# Fitting a nanobody to an anti-anti-sigma factor

This site on a Bacillaceae anti-anti-sigma factor poses two chemical problems at once. Its helices and loops present isoleucines and leucines that need a close nonpolar fit, while a neighboring strand offers backbone groups that need well-aligned hydrogen-bond partners. The binder is a 124-residue nanobody.

Target: MSLTVNKKVKGKTLILKVKGVLDISTVHVIASYLKEIDHIETLIFDLSDLELIDSTGIGTILNAIYLSQEKHISN

Starting nanobody: QVKLEESGGGSVQTGGSLRLTCAASGRIDDNYIVGWFRQAPGKEREFVSGIVLVNDVAGYADSVKGRFTISRDNAKNTVDLQMNSLKPEDTAIYYCAAFNTKYIDLSKPDQIYWGQGTQVTVSS

Backbone model:
């Protein structure tokens, strides 16, 4: 039902610890952090507390993998 | 380095079952998601199912929920897709993919390991 994301920035590394449900109703939380990634070189998803994921949730993680100046994949 | 090889594809009639296996050479650790994708002729590759290796949480495309089951065999280092109640619209090349969710280097293109694909054909 709910998603908690703990954000930590260390140097040029963004760490997102994801707890709960990552689905169509909650992916916007992850997407908002991905919009502000201008000076980040490394992204880490900690999914150890994830409880549920659907295809939209998987797609959001894939979009993060494709983040570059030349690629943009809608969530 | 991860190399993936799919097996288990073939031809079946509507209502039949197939089990696909994705075998990894080399170790896939808990930082990965392993997924199945498919591509039908003239269509783009689409997500089918994925499993988060740190806790075995699985996700499914709506079109396959209740019919397909993804599972992990850690001892064999495989991820399997059990496909039941197959329909002609499931006909596609099925690809296994592994992608690391930790240490995503945002300066590099595509960091997904893909298998070569296995054909699934479902006839009416």
């Amino acid at each position: 039902m709910s998603l908690t994301v703990n954000k930590k920035v260390k140097g040029k590394t963004l760490i997102l610890k994801v707890k709960g449900v990552l689905d169509i109703s909650t992916v916007h939380v992850i997407a908002s952090y991905l919009k502000e990634i201008d000076h980040i070189e490394t992204l880490i998803f900690d999914l150890s507390d994830l409880e549920l994921i659907d295809s939209t949730g998987i797609g959001t993680i894939l979009n993060a993998i494709y983040l570059s100046q030349e690629k943009h994949i809608s969530n | 380095q991860v190399k993936l090889e799919e097996s288990g594809g073939g031809s079946v009639q509507t209502g039949g079952s197939l089990r696909l296996t994705c075998a990894a050479s080399g170790r896939i650790d808990d930082n990965y998601i392993v997924g199945w994708f498919r591509q039908a002729p003239g269509k783009e590759r689409e997500f089918v199912s994925g499993i988060v290796l740190v806790n075995d949480v699985a996700g499914y495309a709506d079109s396959v929920k209740g019919r397909f089951t993804i599972s992990r065999d850690n001892a064999k280092n495989t991820v399997d897709l059990q496909m039941n109640s197959l329909k002609p619209e499931d006909t596609a090349i099925y690809y296994c993919a592994a992608f690391n969710t930790k240490y995503i280097d945002l300066s590099k293109p595509d960091q997904i390991y893909w298998g070569q694909g296995t054909q699934v054909t479902v006839s009416s």

All structures and binding outcomes here are computer predictions, with nothing measured. Numbering is sequential along each chain, without any antibody scheme. Mutations are always in the binder, and the residues they contact belong to the target.

## F99W, K102R, D105R and S107G

All four lie in CDR3. F99 rests on target helix residues I61, L62 and I65, K102 lies against strand residue I44, and D105 and S107 graze E41. What these mutations do, basically, is boost predicted binding, so they carry forward.

W99 trades target I61 for I58, and R102 also reaches D46. The backbones of R105 and G107 hydrogen-bond to S68, and G107 to H72 too. These gains plausibly outweigh the loss of binder Y103's contact with I44 and L106's with L43, though no mutation can take sole credit.

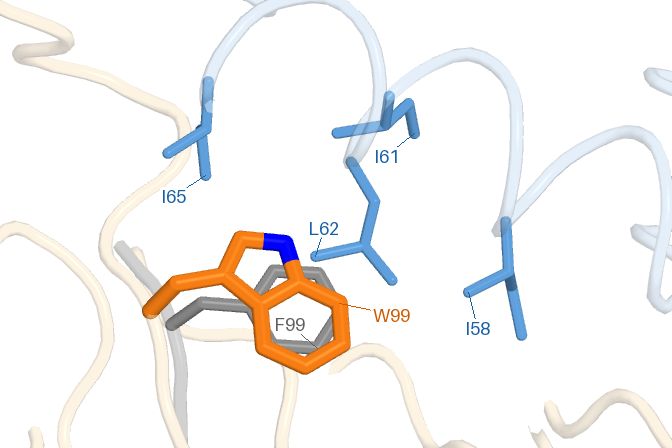
F99W beside target I58, I61, L62 and I65, with the old side chain gray, the new one orange and target residues blue. The close-ups each come from a single predicted structure, whose polar contacts are dashed; only those that persist from model to model count as bonds in the text.

## V52I, T101L, L106F and G107E

V52 in CDR2 and T101 in CDR3 touch target L47, and T101 pairs backbones with F45. L106 sits among I37, I40, E41 and S68, while G107 bonds to S68 and H72. Should these mutations be made, predicted recognition of the target will deteriorate, so they are dropped.

I52 adds target I53 and L101 adds side-chain contact with F45, but F106 keeps only E41 and E107 has no lasting partner. Binder V54 and V57 also lose L47 and L50, respectively. The larger residues may displace the loops, despite new backbone bonds elsewhere in CDR3.

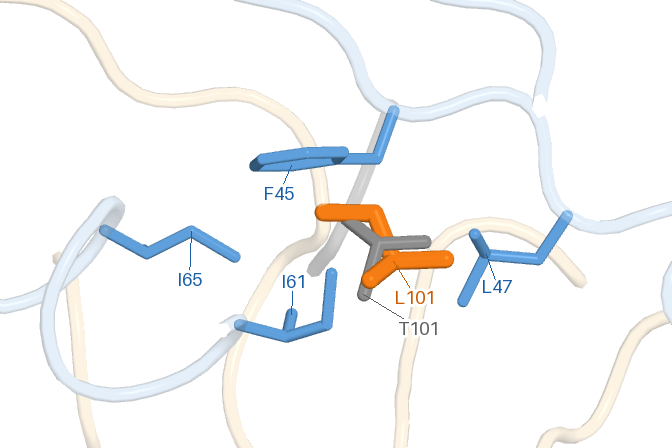
T101L near target F45, L47, I61 and I65.

## N31D, Y103D and K108R

N31 in CDR1 makes no regular contact. In CDR3, Y103 brushes target T42 and L43, and K108 brushes S68 and Q69. In this variant the binder's modelled hold is stronger, and it becomes the best design so far.

D31 still touches nothing consistently, and D103 and R108 remain peripheral. The contacts don't explain the gain.

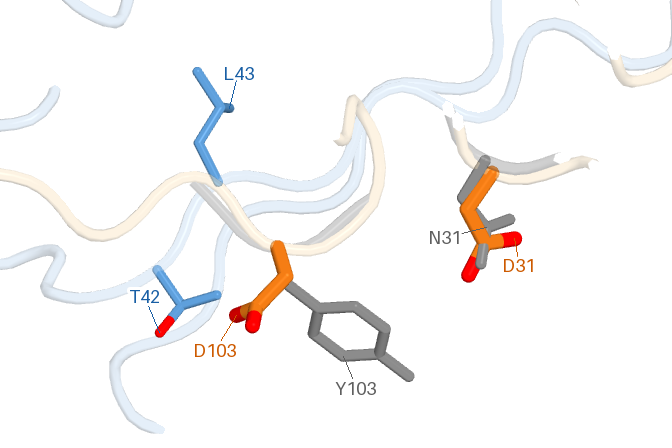
Y103D and N31D, with target T42 and L43.

## V52I, T101N and P109Y

V52 touches target L47, T101 pairs with the F45 backbone, and P109 in CDR3 grazes Q69. These mutations likely make a looser binder than the best design so far, and are not kept.

N101 adds a hydrogen bond to the target F45 backbone, Y109 meets Q69 and I73, and I52 reaches I53. Yet V54 again loses L47 and V57 loses L50. Both V52I variants show this, suggesting that the extra carbon crowds CDR2.

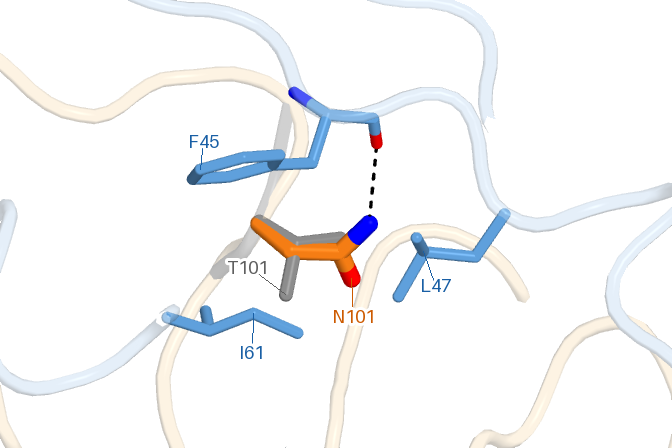
T101N beside target F45, L47 and I61.

## N55F, V57L, G107V and I112A

In CDR2, N55 hydrogen-bonds to the backbone of target L47, S48 and L50, and V57 lies along L50 through I53. In CDR3, G107 bonds to S68 and I112 covers I65 and Y66. This set cuts predicted binding sharply and is discarded.

No reliable complex emerges. Phenylalanine cannot replace the asparagine amide's hydrogen bonds, and alanine covers less surface than isoleucine, so either could contribute.

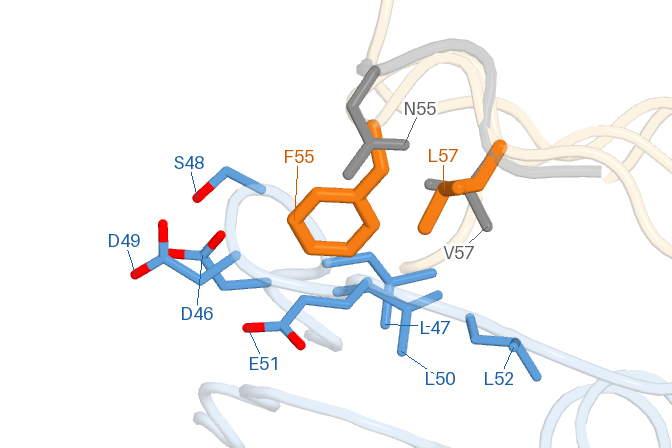
V57L and N55F laid onto the earlier design's pose, beside the target stretch from D46 to L52.

## G50H, G59N, R108D and I112L

G50 and G59 in CDR2 skim target I58, and G59 also I53. R108 grazes S68, and I112 rests on I65 and Y66. With these mutations, recognition is expected to deteriorate greatly, so none is kept.

The binder's placement becomes uncertain. One possibility is that the glycines leave room for the target that larger residues fill.

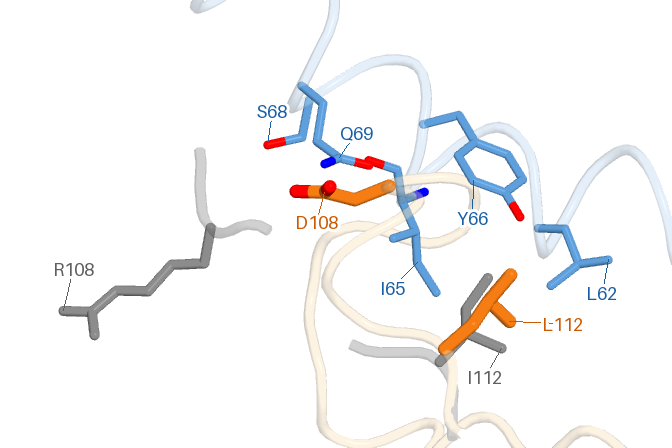
I112L and R108D laid onto the earlier design's pose, near target I65, Y66, S68 and Q69.

## G50M, G59S, T101K and R108L

The same glycines near target I58 change, along with T101, paired with F45, and R108, beside S68. This variant's predicted hold is far weaker, and it is set aside.

There is no trustworthy pose to inspect. Crowding at the glycines would fit again, as would the cost of putting lysine's charge near target F45 and L47.

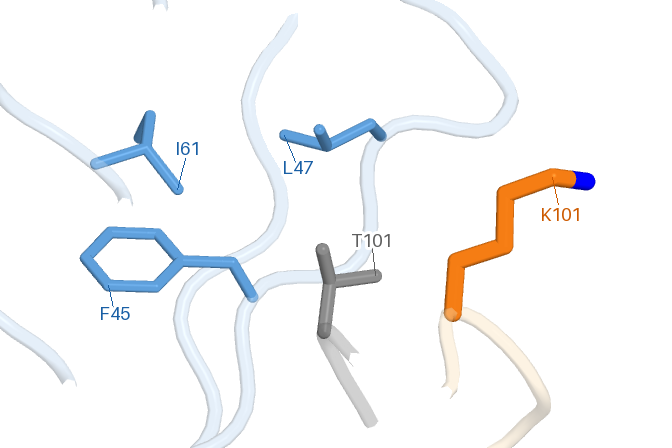
T101K near target F45, L47 and I61.

## L106I

L106 nestles against target I37, I40 and E41, pairing backbones with E41. L106I likely makes a tighter binder and becomes the best design so far.

I106 keeps those contacts and adds target S68 and K71. Nearby, G107 pairs backbones with S68, D110's backbone bonds to Q69, and Q111 bonds to S68. Isoleucine branches closer to the backbone than leucine and favors extended conformations, which may seat this stretch better between strand and helix. Here the gain belongs to one mutation.

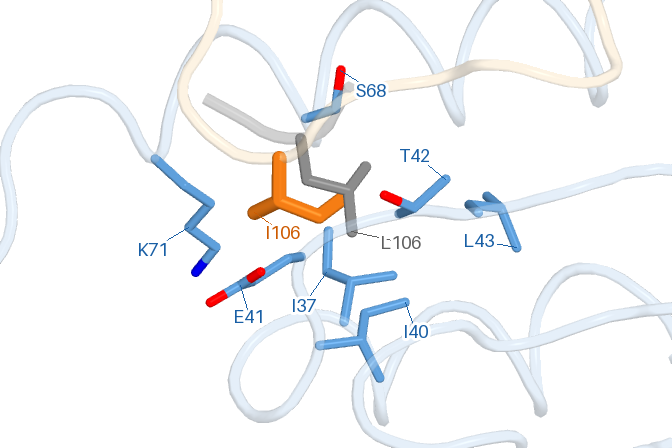
L106I among target I37, I40, E41, S68 and K71.

## R102K

R102 lies on target I44 and forms a salt bridge with D46. What R102K does, basically, is leave predicted binding about as it was, so arginine stays.

K102 keeps the I44 contact without the salt bridge, and D110's bond to Q69 also disappears. Neither interaction appears essential, perhaps because water competes well for exposed polar groups.

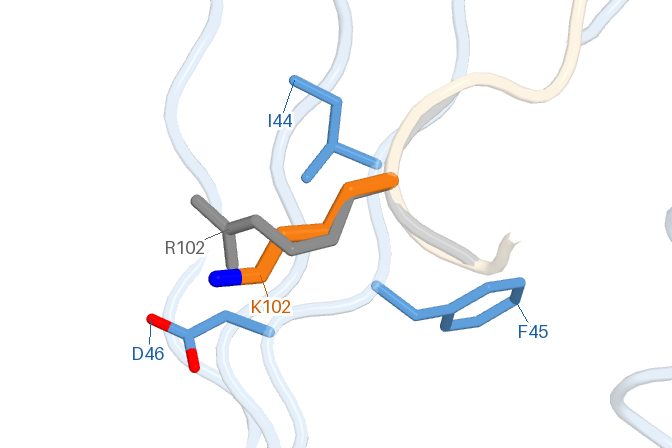
R102K beside target I44, F45 and D46.

## I33R, N55K, R105Q and D110L

I33 in CDR1 touches target L47 and I61, and N55 bonds to the loop backbone at L47, S48 and L50. R105 leans on T42, and D110's backbone bonds to Q69. Should these changes be made, computed recognition will fall steeply, and they go no further.

No convincing arrangement is found. Arginine between nonpolar side chains and the loss of N55's amide are both plausible causes.

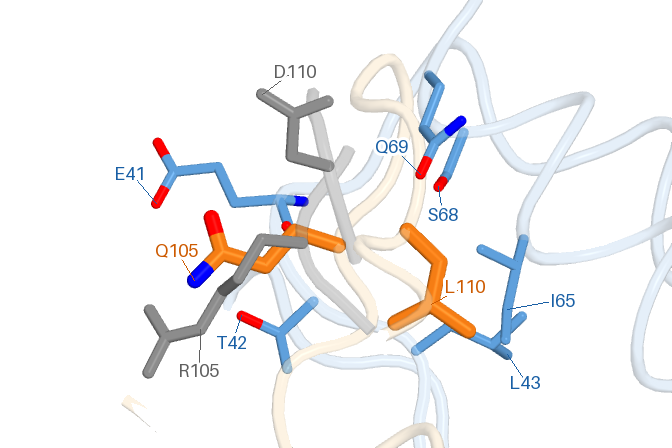
D110L and R105Q laid onto the earlier design's pose, near target E41, T42, S68 and Q69.

## R102A, I106L, R108L and D110N

R102 contacts target I44 and D46, I106 spans I37, I40, E41, S68 and K71, R108 brushes S68 and Q69, and D110 bonds to Q69. The modelled hold of this variant is weaker, so the best design so far stands.

A102 only grazes the strand, L106 loses K71, N110 loses the Q69 bond, and L108 stays marginal. Undoing L106I probably explains part of the decline.

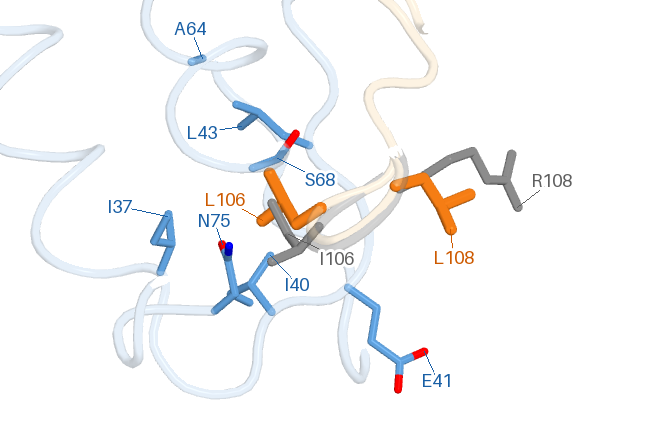
I106L and R108L near target I37, I40, E41 and S68.

## R102Q, I106L, R108L and D110N

This repeats the previous set, except that glutamine replaces the arginine lying against target I44 and D46. It likely gives a looser binder than the best design so far, and is dropped.

Q102 touches I44 and bonds to the F45 backbone. However, L106 loses S68 and K71, and N110 and Q111 let go of the helix. A new bond on the strand apparently cannot make up for that.

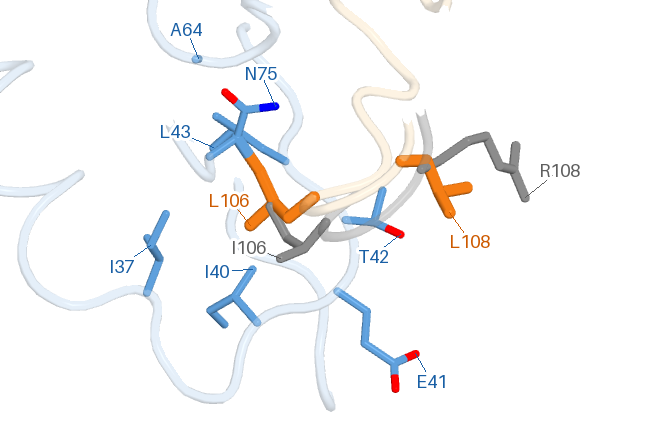
I106L and R108L near target I37, I40, E41 and L43.

## G107Y

G107 pairs backbones with target S68. G107Y reduces predicted binding, so glycine is retained.

Y107 bonds to the target D38 backbone and touches K71, but the S68 pairing is gone. I106 loses K71, and the backbones of D110 and Q111 lose Q69. Glycine probably permits a close approach to the helix that tyrosine prevents.

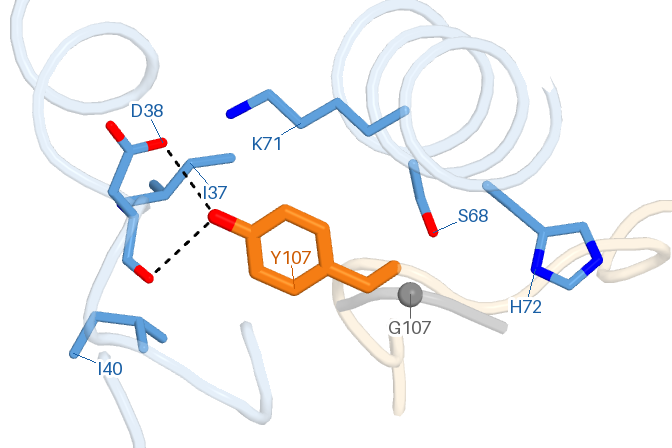
G107Y among target D38, S68, K71 and H72.

## I28V, I106L, R108D and D110N

I28 in CDR1 has no regular partner. I106 bridges the target's I37 and K71 regions, R108 skims S68 and Q69, and D110 bonds to Q69. With these mutations, recognition is predicted to deteriorate, and they are not adopted.

V28 stays out of contact and D108 only grazes Q69. L106 loses I37 and K71, while G107, N110 and Q111 lose their helix bonds. This again fits a preference for isoleucine at 106, although D110N accompanies every reversion.

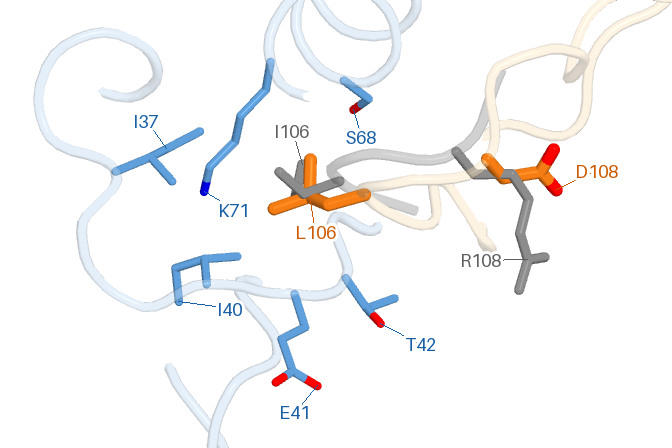
I106L and R108D near target I40, E41, S68 and K71.

## R102N, I106Q and P109Y

R102 meets target I44 and D46, I106 lies against I37, I40 and their neighbors, and P109 brushes Q69. In this variant the computed hold is much weaker, so it is discarded.

The complex cannot be modelled with confidence. A polar glutamine against the target's isoleucines is a reasonable suspect, but it isn't tested alone.

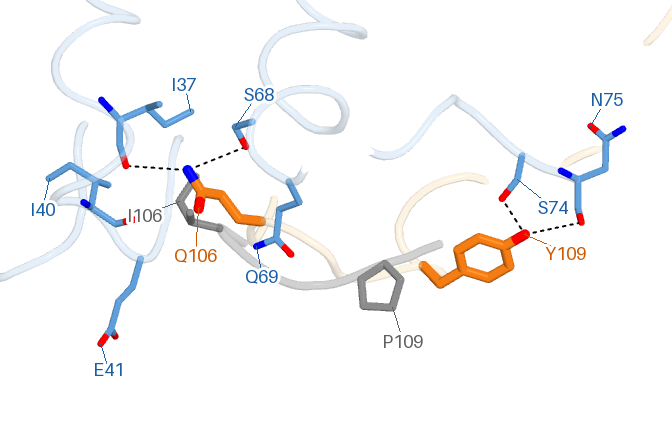
I106Q and P109Y near target I37, I40, S68 and Q69.

## G50N, T101R and I104L

G50 skims target I58, and T101 pairs with F45 and touches L47. I104 in CDR3 pairs backbones with L43 and fits among L43, F45 and I65. These mutations likely make a far looser binder, and none carries forward.

No dependable pose results. Filling the space at 50, adding charge at 101 or reshaping 104 could each disturb the fit.

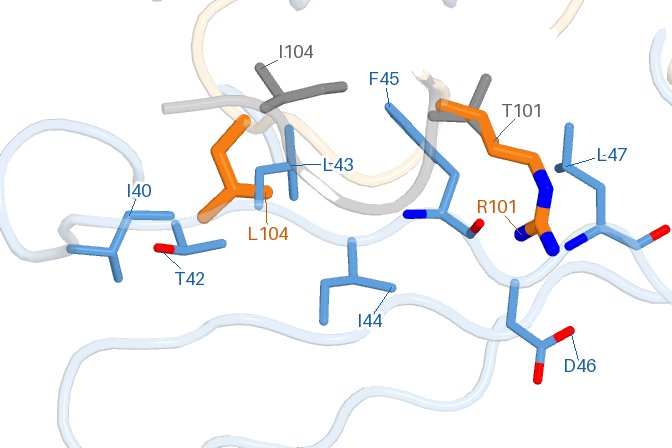
I104L and T101R laid onto the earlier design's pose, along target L43, I44, F45 and L47.

## V54L, T101W, R102Y and I104V

V54 in CDR2 touches target L47 and S48. T101, R102 and I104 run along the strand from L43 to D46, with I104 also reaching I65. What this set does, basically, is greatly reduce predicted binding, so it is dropped.

The binding geometry is unresolved. Bulky aromatics might disrupt strand pairing, and valine would fill less of the space at 104.

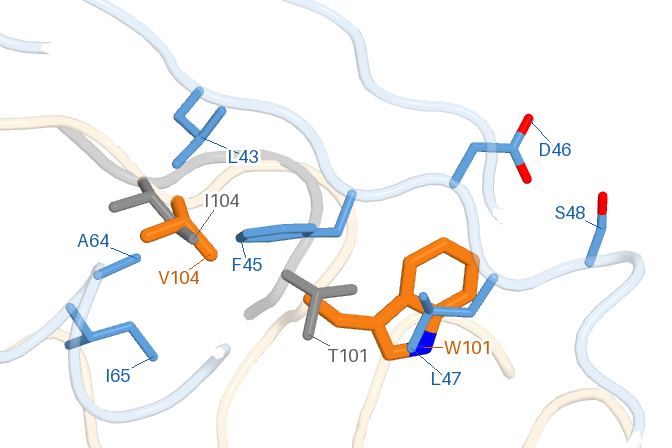
I104V and T101W near target L43, F45, L47 and I65.

## What this target wants from a binder

The best design overall is the L106I variant, which also carries N31D, F99W, K102R, Y103D, D105R, S107G and K108R. It has a confidently modelled interface and is predicted to bind far better than the starting nanobody.

Final nanobody: QVKLEESGGGSVQTGGSLRLTCAASGRIDDDYIVGWFRQAPGKEREFVSGIVLVNDVAGYADSVKGRFTISRDNAKNTVDLQMNSLKPEDTAIYYCAAWNTRDIRIGRPDQIYWGQGTQVTVSS

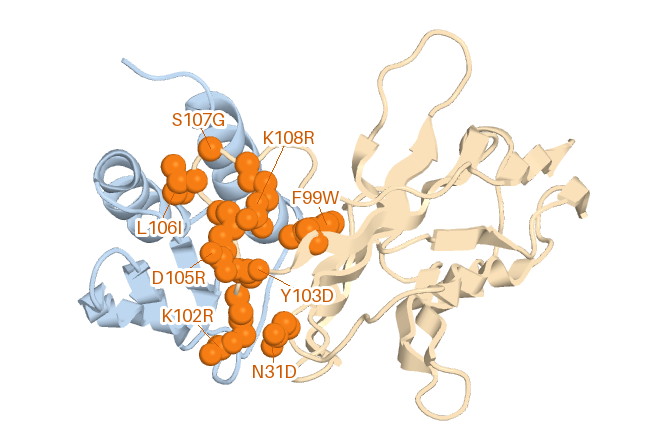
The final complex, with the target pale blue, the binder pale orange and side chains that differ from the start as orange spheres.

The predictions favor a CDR3 that pairs backbones with target F45, L43 and E41 through binder T101, I104 and I106, then meets S68 and Q69 through G107, D110 and Q111. Single mutations support isoleucine over leucine at 106 and glycine over tyrosine at 107, while arginine and lysine serve about equally at 102.

The remaining preferences are less certain, resting on contacts and combined mutations. Nonpolar binder residues I33, F37, F47, W99 and I112 cover the target helix around I58 to Y66. In CDR2, compact valines at 52, 54 and 57 fit the L47 to I53 loop, and N55's amide bonds to its backbone.

The predictions argue against enlarging G50, G59 or G107, putting bulk or charge at 101, and placing polar groups at 33 or 106. Above all, they disfavor gaining a local contact at the expense of the surrounding loop's fit.